# Substitutions in an antibody Fv against a PIN domain-containing protein

Target, a PIN domain-containing protein from Methanosarcinales (possibly one domain of it): MKKDLSAYPGVVVDTGVWIEYFLETTLGRKFKEKIVESRISIYISETVVSEIFYVFCRQKGFQEAKKKINMVLDGAEVIEGREIQMIAGKYKCERAISLSDCFTMAVSKSIGSPALFKEEEEILLEINKKAFDVELFFLENI

Starting Fv: VH: QVQLVQSGAEVKKPGESVKVSCKASGYTFTNYLIHWVRQAPGQGLEWMGWIFPRSGKTQYNEKFKGRVTITADKSTSTAYMELSSLRSEDTAVYYCARLNNGENYWGQGTTVTVSS VL: DIQMTQSPSSLSASVGDRVTITCKASQNVFEDLAWYQQKPGKAPKLLISSASRRQSGVPSRFSGSGSGTDFTLTISSLQPEDFATYFCQQYDNEPWTFGQGTKVEIK

Predicted structure:
């Protein structure tokens, strides 16, 4: 039986969710209300930092990218390490999803917290082929 | 809650085509694969292929490639399987199914009889 | 294609008996193996996934074991409602393939 996300003490948040948050979309406001304004601890992989940087750098330049990263790091803890790098590699070997998504899943596996993604075709297809060994939530469904 | 409801039985002649529908309800249609599986009388199950309704991406069992077409209509939450150039060996019950490693939902089956 | 071979093709047993059905894959399928129960006129019902993971609502008398190429479904104490046909299925590699089935009849 699947628990509601609010039942977990922490969550590992993928880049797509952060993008919605900073763009203040309907989904971004949902993340703010249900996760950011809650007591749930927020974790990210090291690749989320790089992805948020390049997305905002392309749009608004280096200063805006640095500002966005500082905002993320104020509210989230980066989980990193060789074990996580190797678990991410294993997911990439086995699954047709981006390496960055594999890192988010690797953090989730390592610390035992669920992962939160936006709905993506690649992740949904892989779940339909074979369940992942970590708890996954989609922002559209929380 | 999750339901897959299929169209009714069909009787066809060799060389004709059949199109079976599968209407889904109780879940987000675009987020799950729909598989098609058939079972000839007194025989085992045979996987035909799947569609991912979100993108329309399909995968087919090579045995049926060229004769089977699987489609989906997102606006009606309905998947379709069309089998062409029918032969007597195609007489079977055809199922649509949402097959997940932990949750399986099957339609009621559609009997297709091919006789001369 | 990965060929799935079940044994026996049929069997007769009494209520209370221990029943064992085997399934052999033509190549390694790891633990990507499911067991289904099918009653006449009905769609298959999933009993076991991942070789040994019993599905919710499935009685504890059903168990699965094995990995690689050799798999077993066991019914520890056969009940009247268990007469059915049982199929194994691999989902390691497409095309997904099923065993030809084992019919369990109660004497």
């Amino acid at each position: 039986m699947k628990k509601d996300l609010s039942a977990y003490p922490g969550v590992v948040v993928d880049t797509g969710v952060w993008i919605e948050y900073f763009l203040e979309t309907t989904l971004g406001r949902k993340f703010k209300e249900k996760i950011v304004e809650s007591r749930i601890s927020i974790y990210i992989s090291e690749t989320v930092v790089s992805e948020i940087f390049y997305v905002f750098c392309r749009q608004k330049g280096f200063q805006e990218a640095k500002k966005k990263i500082n905002m993320v790091l104020d509210g989230a803890e980066v989980i990193e390490g060789r074990e996580i790098q190797m678990i991410a590699g294993k997911y990439k070997c086995e699954r047709a999803i981006s390496l960055s998504d594999c890192f988010t899943m690797a953090v989730s596996k390592s610390i035992g917290s669920p992962a939160l993604f936006k709905e993506e075709e690649e992740i949904l297809l892989e779940i339909n082929k074979k369940a992942f060994d970590v708890e996954l939530f989609f922002l559209e469904n929380i | 809650q999750v339901q897959l409801v299929q169209s009714g039985a069909e009787v066809k002649k060799p060389g004709e085509s059949v199109k079976v529908s599968c209407k889904a309800s109780g879940y987000t249609f675009t987020n799950y694969l729909i598989h098609w599986v058939r079972q000839a009388p007194g025989q085992g199950l045979e996987w035909m292929g799947w569609i991912f309704p979100r993108s329309g991406k399909t995968q087919y069992n090579e045995k049926f490639k060229g004769r089977v077409t699987i489609t989906a209509d997102k606006s009606t939450s309905t998947a379709y399987m069309e089998l062409s150039s029918l032969r007597s060996e195609d007489t079977a019950v055809y199922y649509c199914a949402r097959l997940n490693n932990g949750e399986n939902y099957w339609g009621q089956g559609t009997t297709v009889t091919v006789s001369s | 294609d990965i060929q799935m071979t079940q044994s026996p093709s049929s069997l007769s047993a009494s209520v209370g008996d221990r029943v064992t059905i085997t399934c052999k894959a033509s190549q390694n399928v790891f633990e990507d193996l499911a067991w289904y129960q099918q009653k006449p006129g009905k769609a298959p019902k999933l009993l076991i996934s991942s070789a040994s993971r019993r599905q919710s609502g499935v009685p504890s008398r059903f168990s699965g074991s094995g990995s690689g190429t050799d798999f077993t479904l066991t019914i520890s104490s056969l009940q009247p409602e268990d007469f059915a046909t049982y199929f194994c299925q691999q989902y390691d590699n497409e095309p997904w393939t099923f065993g030809q089935g084992t019919k369990v009849e109660i004497k």

Binder residues carry the prefix H: (heavy chain) or L: (light chain), and unprefixed residues belong to the target. Numbering is sequential along each chain and follows no antibody scheme.

The site centres on a target helix bearing E121, L124, L125, N128 and K129, with E119 and K130 in the flanking loops. At the start, CDR-H1 and CDR-H2 lie against this helix, while CDR-L1 reaches K130. All structures and binding changes here are computed, and none is confirmed by measurement. Each trial modifies the best design so far, called the reference.

## Trial 1: L:92

The substitution is D to N at position L:92 in CDR-L3, where the aspartate has no stable contact with the target. In the mutant, predicted binding is about preserved, and the reference stays. The asparagine finds no partner either, which may be why removing the charge matters little.

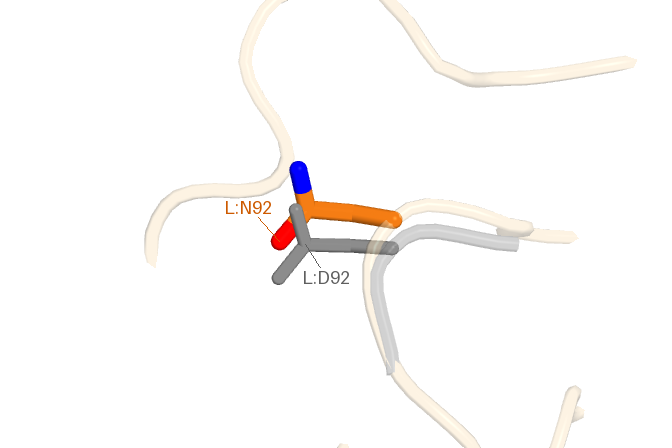
D to N at position L:92, with the old side chain gray and the new one orange; target residues, blue in other close-ups, are too distant to draw. Only one of the repeated predictions is pictured each time, with dashes for its possible hydrogen bonds; the discussion ignores those that don't recur across predictions.

## Trial 2: H:31, H:54 and L:96

This trial combines N to K at position H:31, R to Y at position H:54 and W to Y at position L:96. H:N31 in CDR-H1 hydrogen-bonds to E119 and has a backbone hydrogen bond with N128. H:R54 in CDR-H2 forms a salt bridge with E119 and rests on L124, while L:W96 in CDR-L3 grazes K129.

In our computational screen, the set is predicted to strengthen binding, and it becomes the reference. H:K31 takes over the E119 salt bridge, keeps the backbone bond and adds a hydrogen bond to N141. H:Y54 lies against E121 and L124, and L:Y96 remains marginal. The lysine plausibly satisfies the acid while the ring covers the helix, but no single substitution can be credited.

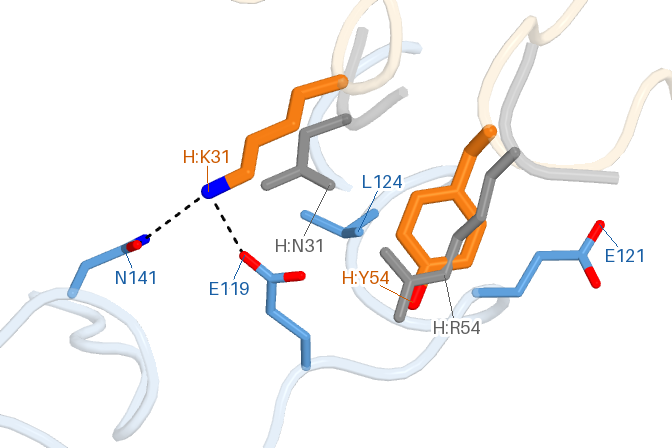
N to K at position H:31 and R to Y at position H:54, with target E119, E121, L124 and N141.

## Trial 3: H:54

Y to N at position H:54 replaces the ring lying on E121 and L124. With it introduced, modelled affinity falls, so the tyrosine stays. The asparagine only brushes E121, and H:S55 loses its packing there, although H:K31 settles against E119. A short amide probably covers too little of the helix.

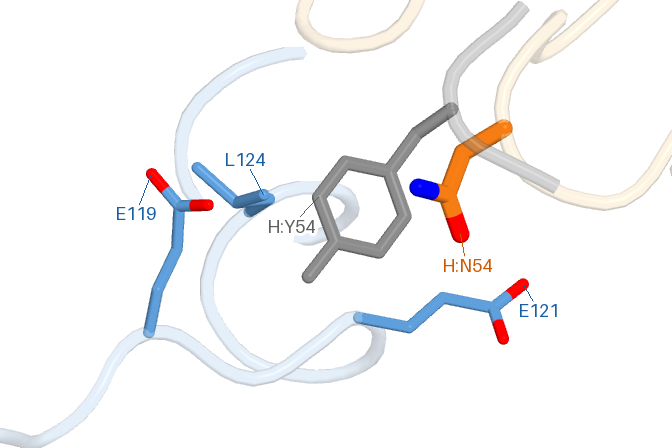
Y to N at position H:54, with target E119, E121 and L124.

## Trial 4: L:32

D to F at position L:32 changes a CDR-L1 aspartate that sits against K130 and pairs with its charge. In this model, the substitution appears to leave the binder better at binding the target, and it is carried forward.

The phenylalanine still touches K130 and also reaches target E94 and R95. New packing appears elsewhere too: L:F30 on C93, H:W50 on K129 and H:K31 on E119. Long charged side chains have nonpolar stems, and covering these with a ring seems to outweigh the lost salt bridge.

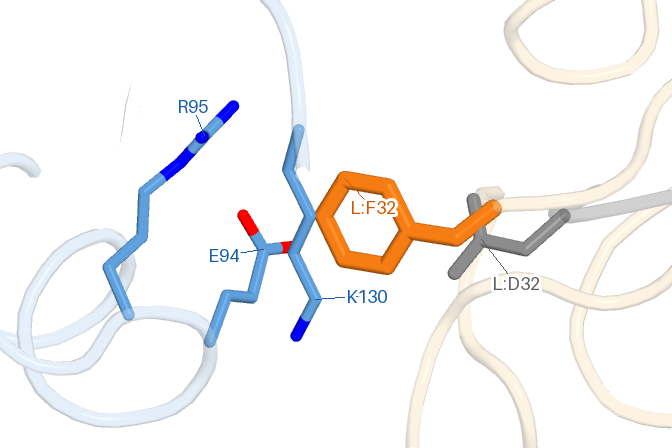
D to F at position L:32, with target E94, R95 and K130.

## Trial 5: H:52

F to P at position H:52 replaces the CDR-H2 ring that covers E121, L124 and L125. The computed binding call is a large loss, and the reference stands. The variant cannot be placed reliably on the target. Proline likely uncovers the leucines and may also distort the loop.

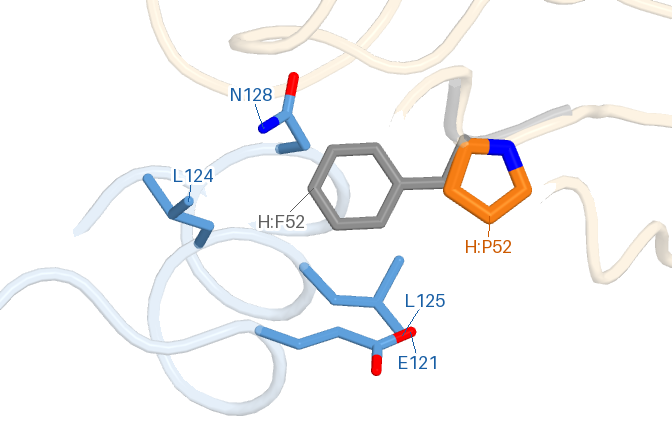
F to P at position H:52, laid onto the reference pose, with target E121, L124, L125 and N128.

## Trial 6: H:33, H:54 and H:100

The substitutions are L to P at position H:33, Y to H at position H:54 and N to Q at position H:100. H:L33 in CDR-H1 nestles against L125 and N128, with a backbone hydrogen bond to the latter. H:Y54 covers E121 and L124, and H:N100 in CDR-H3 skims I127, N128 and K129.

Against the reference, the set is predicted to lose heavily on binding and is dropped. No dependable bound structure emerges. Proline, which lacks a backbone NH, is a plausible cause, though its effect is not isolated.

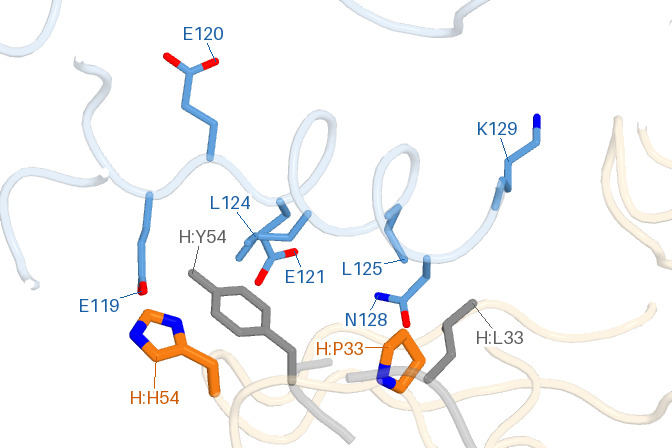
L to P at position H:33 and Y to H at position H:54, with target residues including E121, L124, L125 and N128.

## Trial 7: L:32

F to G at position L:32 removes the side chain touching target E94, R95 and K130. In the mutant, predicted binding is greatly diminished, so the phenylalanine stays.

Glycine makes no lasting contact, and L:F30 comes off target C93 and E94. H:K57 gains contact with L125, and L:E31 no longer sits near the like charge of target E94, but these do not compensate. The ring appears to support its loop's contacts as well as making its own.

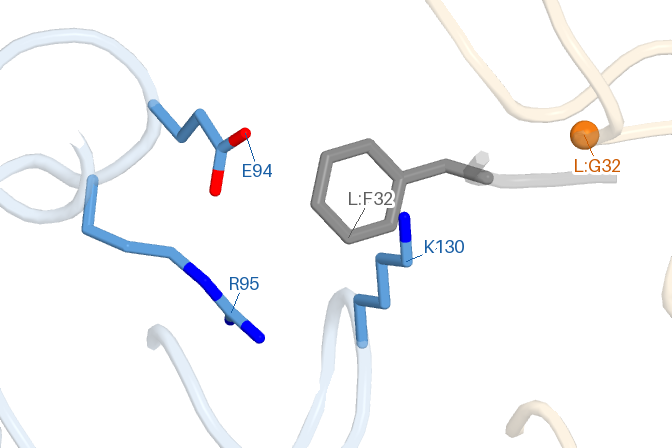
F to G at position L:32, with target E94, R95 and K130.

## Trial 8: H:31, H:55 and H:101

This trial makes K to S at position H:31, S to T at position H:55 and N to I at position H:101. H:K31 engages E119, N128 and N141, H:S55 in CDR-H2 hydrogen-bonds to E121, and H:N101 in CDR-H3 lightly touches I127 and A131.

Our screen predicts that the combination weakens binding sharply, and it is not kept. Its placement is too uncertain to show contacts. Serine cannot form the E119 salt bridge, but either of the branched replacements may also contribute.

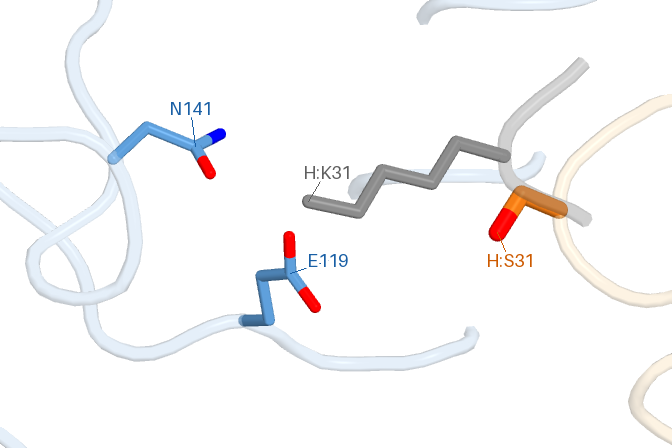
K to S at position H:31, with target E119 and N141.

## Trial 9: H:52, H:55 and L:32

Here F to W at position H:52 joins S to H at position H:55 and F to E at position L:32. H:F52 covers E121, L124 and L125, H:S55 bonds to E121, and L:F32 rests on target E94, R95 and K130.

With these introduced, predicted affinity falls steeply, and the reference stands. The model finds no trustworthy arrangement. Larger side chains may crowd CDR-H2, and the glutamate may repel target E94, but these effects cannot be separated.

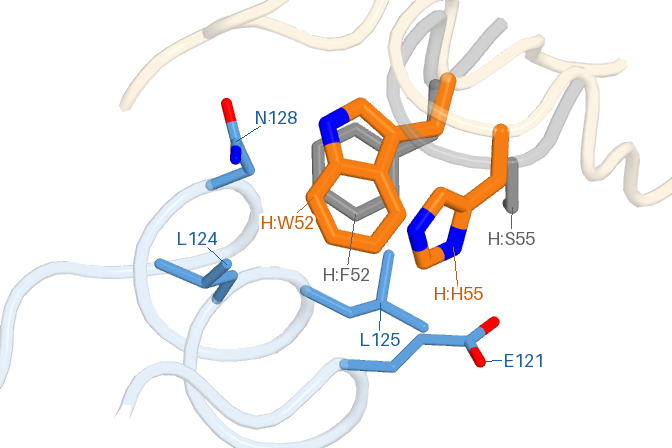
F to W at position H:52 and S to H at position H:55, with target E121, L124, L125 and N128.

## Trial 10: H:31, H:100 and L:96

The substitutions are K to Y at position H:31, N to R at position H:100 and Y to F at position L:96. H:K31 pairs with E119 and bonds to N128 and N141. H:N100 skims I127 through K129, and L:Y96 grazes K129.

In this model, the set appears to leave the binder no better or worse at binding, so the reference is unchanged. H:Y31 lies against and hydrogen-bonds to both E119 and N141, keeping the backbone bond to N128. L:F96 rests on K129, while H:R100 stays peripheral. In this combination, at least, the E119 salt bridge seems replaceable.

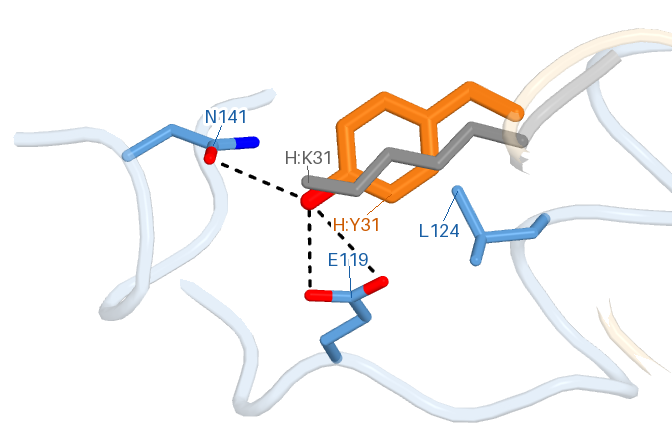
K to Y at position H:31, with target E119, L124 and N141.

## Trial 11: H:52, L:53 and L:94

This trial combines F to V at position H:52, R to Q at position L:53 and E to D at position L:94. H:F52 covers E121, L124 and L125, L:R53 in CDR-L2 brushes F132, and L:E94 in CDR-L3 forms a salt bridge with K129.

The predicted binding call is a large loss, and the set is discarded. No convincing complex is obtained. Valine and aspartate may both be too short to maintain the old contacts, though neither is tested alone.

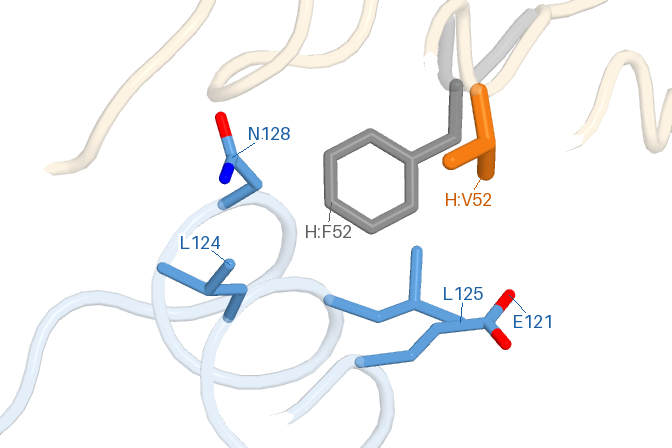
F to V at position H:52, laid onto the reference pose, with target E121, L124, L125 and N128.

## Trial 12: L:94

E to R at position L:94 reverses the charge paired with K129. Against the reference, it likely loses on modelled binding by a wide margin, so the glutamate stays. The new contacts cannot be read with confidence, but an attraction to K129 presumably becomes a repulsion.

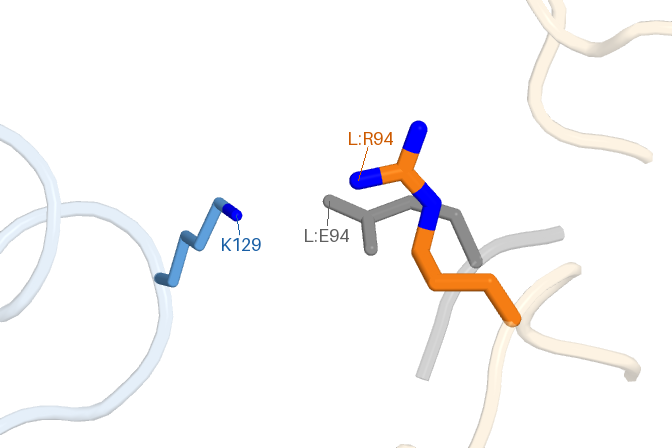
E to R at position L:94, laid onto the reference pose, with target K129.

## Trial 13: H:33

L to E at position H:33 puts an acid where leucine meets L125 and N128. In the mutant, computed binding is severely diminished, and the leucine is retained. The bound geometry is unresolved. Burying a carboxylate against nonpolar L125 is probably costly.

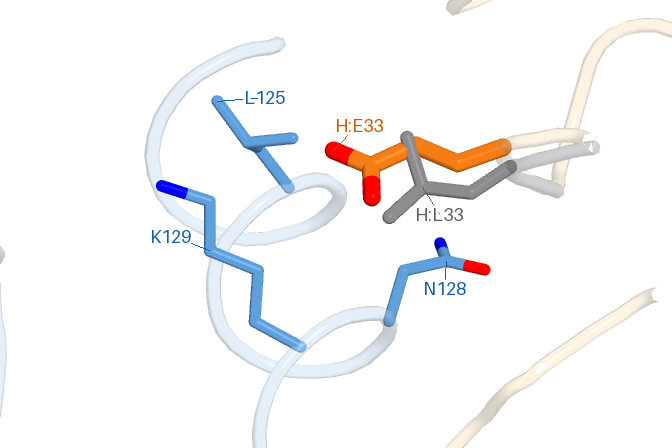
L to E at position H:33, laid onto the reference pose, with target L125, N128 and K129.

## Trial 14: L:91

Y to R at position L:91 replaces a CDR-L3 ring resting on K130. In our screen, it is predicted to weaken binding and is not kept. The arginine hydrogen-bonds to the backbone of K129 but gives up the packing. Its positive charge may also sit poorly beside two lysines.

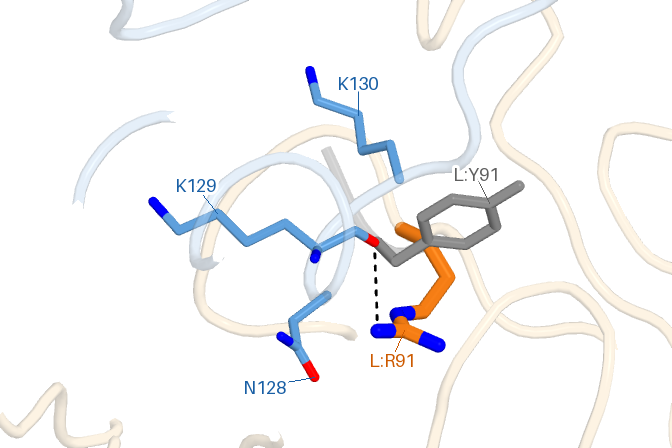
Y to R at position L:91, with target N128, K129 and K130.

## Trial 15: H:55

S to G at position H:55 removes the hydroxyl bonded to E121. With it introduced, expected affinity holds roughly steady, and the reference stays. Glycine scarcely reaches E121, while H:N100 gains a backbone-to-backbone hydrogen bond with A131. The serine's bond may be worth little, or the new one may offset its loss.

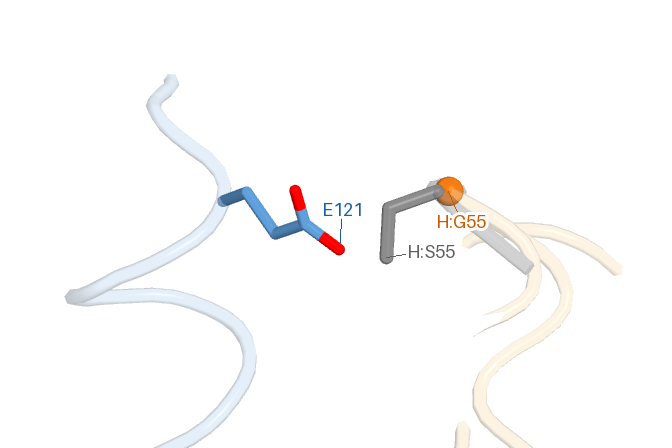
S to G at position H:55, with target E121.

## Trial 16: L:92

D to Q at position L:92 changes an aspartate that, in the current reference, has a salt bridge and a backbone hydrogen bond with K130. In this model, the binder appears to bind about equally well, and the aspartate stays. Glutamine keeps the backbone bond and trades the salt bridge for a hydrogen bond, and the backbones of H:N100 and A131 again pair. A neutral polar partner seems sufficient here.

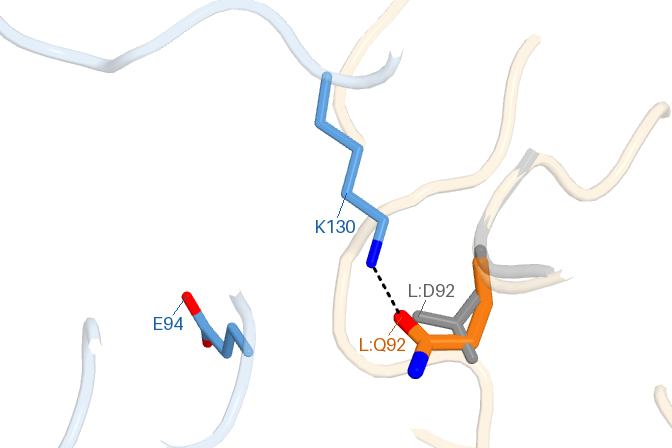
D to Q at position L:92, with target E94 and K130.

## The resulting design

Best design overall: VH: QVQLVQSGAEVKKPGESVKVSCKASGYTFTKYLIHWVRQAPGQGLEWMGWIFPYSGKTQYNEKFKGRVTITADKSTSTAYMELSSLRSEDTAVYYCARLNNGENYWGQGTTVTVSS VL: DIQMTQSPSSLSASVGDRVTITCKASQNVFEFLAWYQQKPGKAPKLLISSASRRQSGVPSRFSGSGSGTDFTLTISSLQPEDFATYFCQQYDNEPYTFGQGTKVEIK

It carries H:K31, H:Y54 and L:Y96 from trial 2 and L:F32 from trial 4. It is predicted to bind far better than the starting Fv, with moderate confidence in the modelled interface.

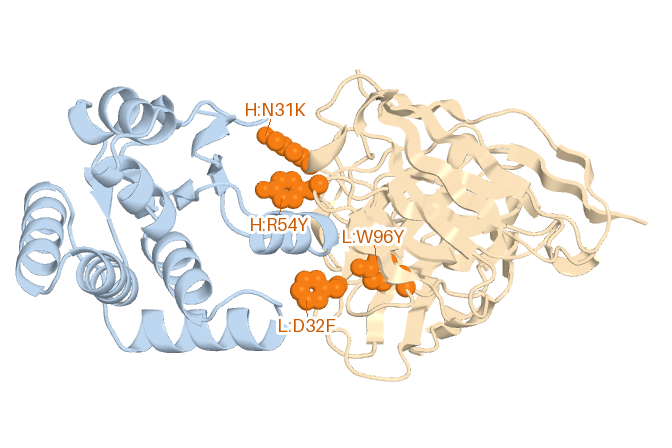
The whole final complex, with the target pale blue, the binder pale orange and side chains that differ from the start as orange spheres.

## What the predictions favor

Over E121, L124 and L125, the predictions favor broad, largely nonpolar cover: leucine at H:33 and aromatic rings at H:52 and H:54, alongside H:W50. Position H:31 suits a long side chain that bonds to both E119 and N141, such as lysine or, in the combination tried, tyrosine.

On the light chain, they favor rings at L:32 and L:91 against K130, with L:F32 also reaching target E94 and R95, and a glutamate at L:94 facing K129. Positions H:55 and L:92 are more forgiving, accepting glycine and neutral amides respectively.

They disfavor an acid at H:33, proline at H:52, small side chains at H:54 or L:32, and arginine at L:91 or L:94, next to the target's pair of lysines.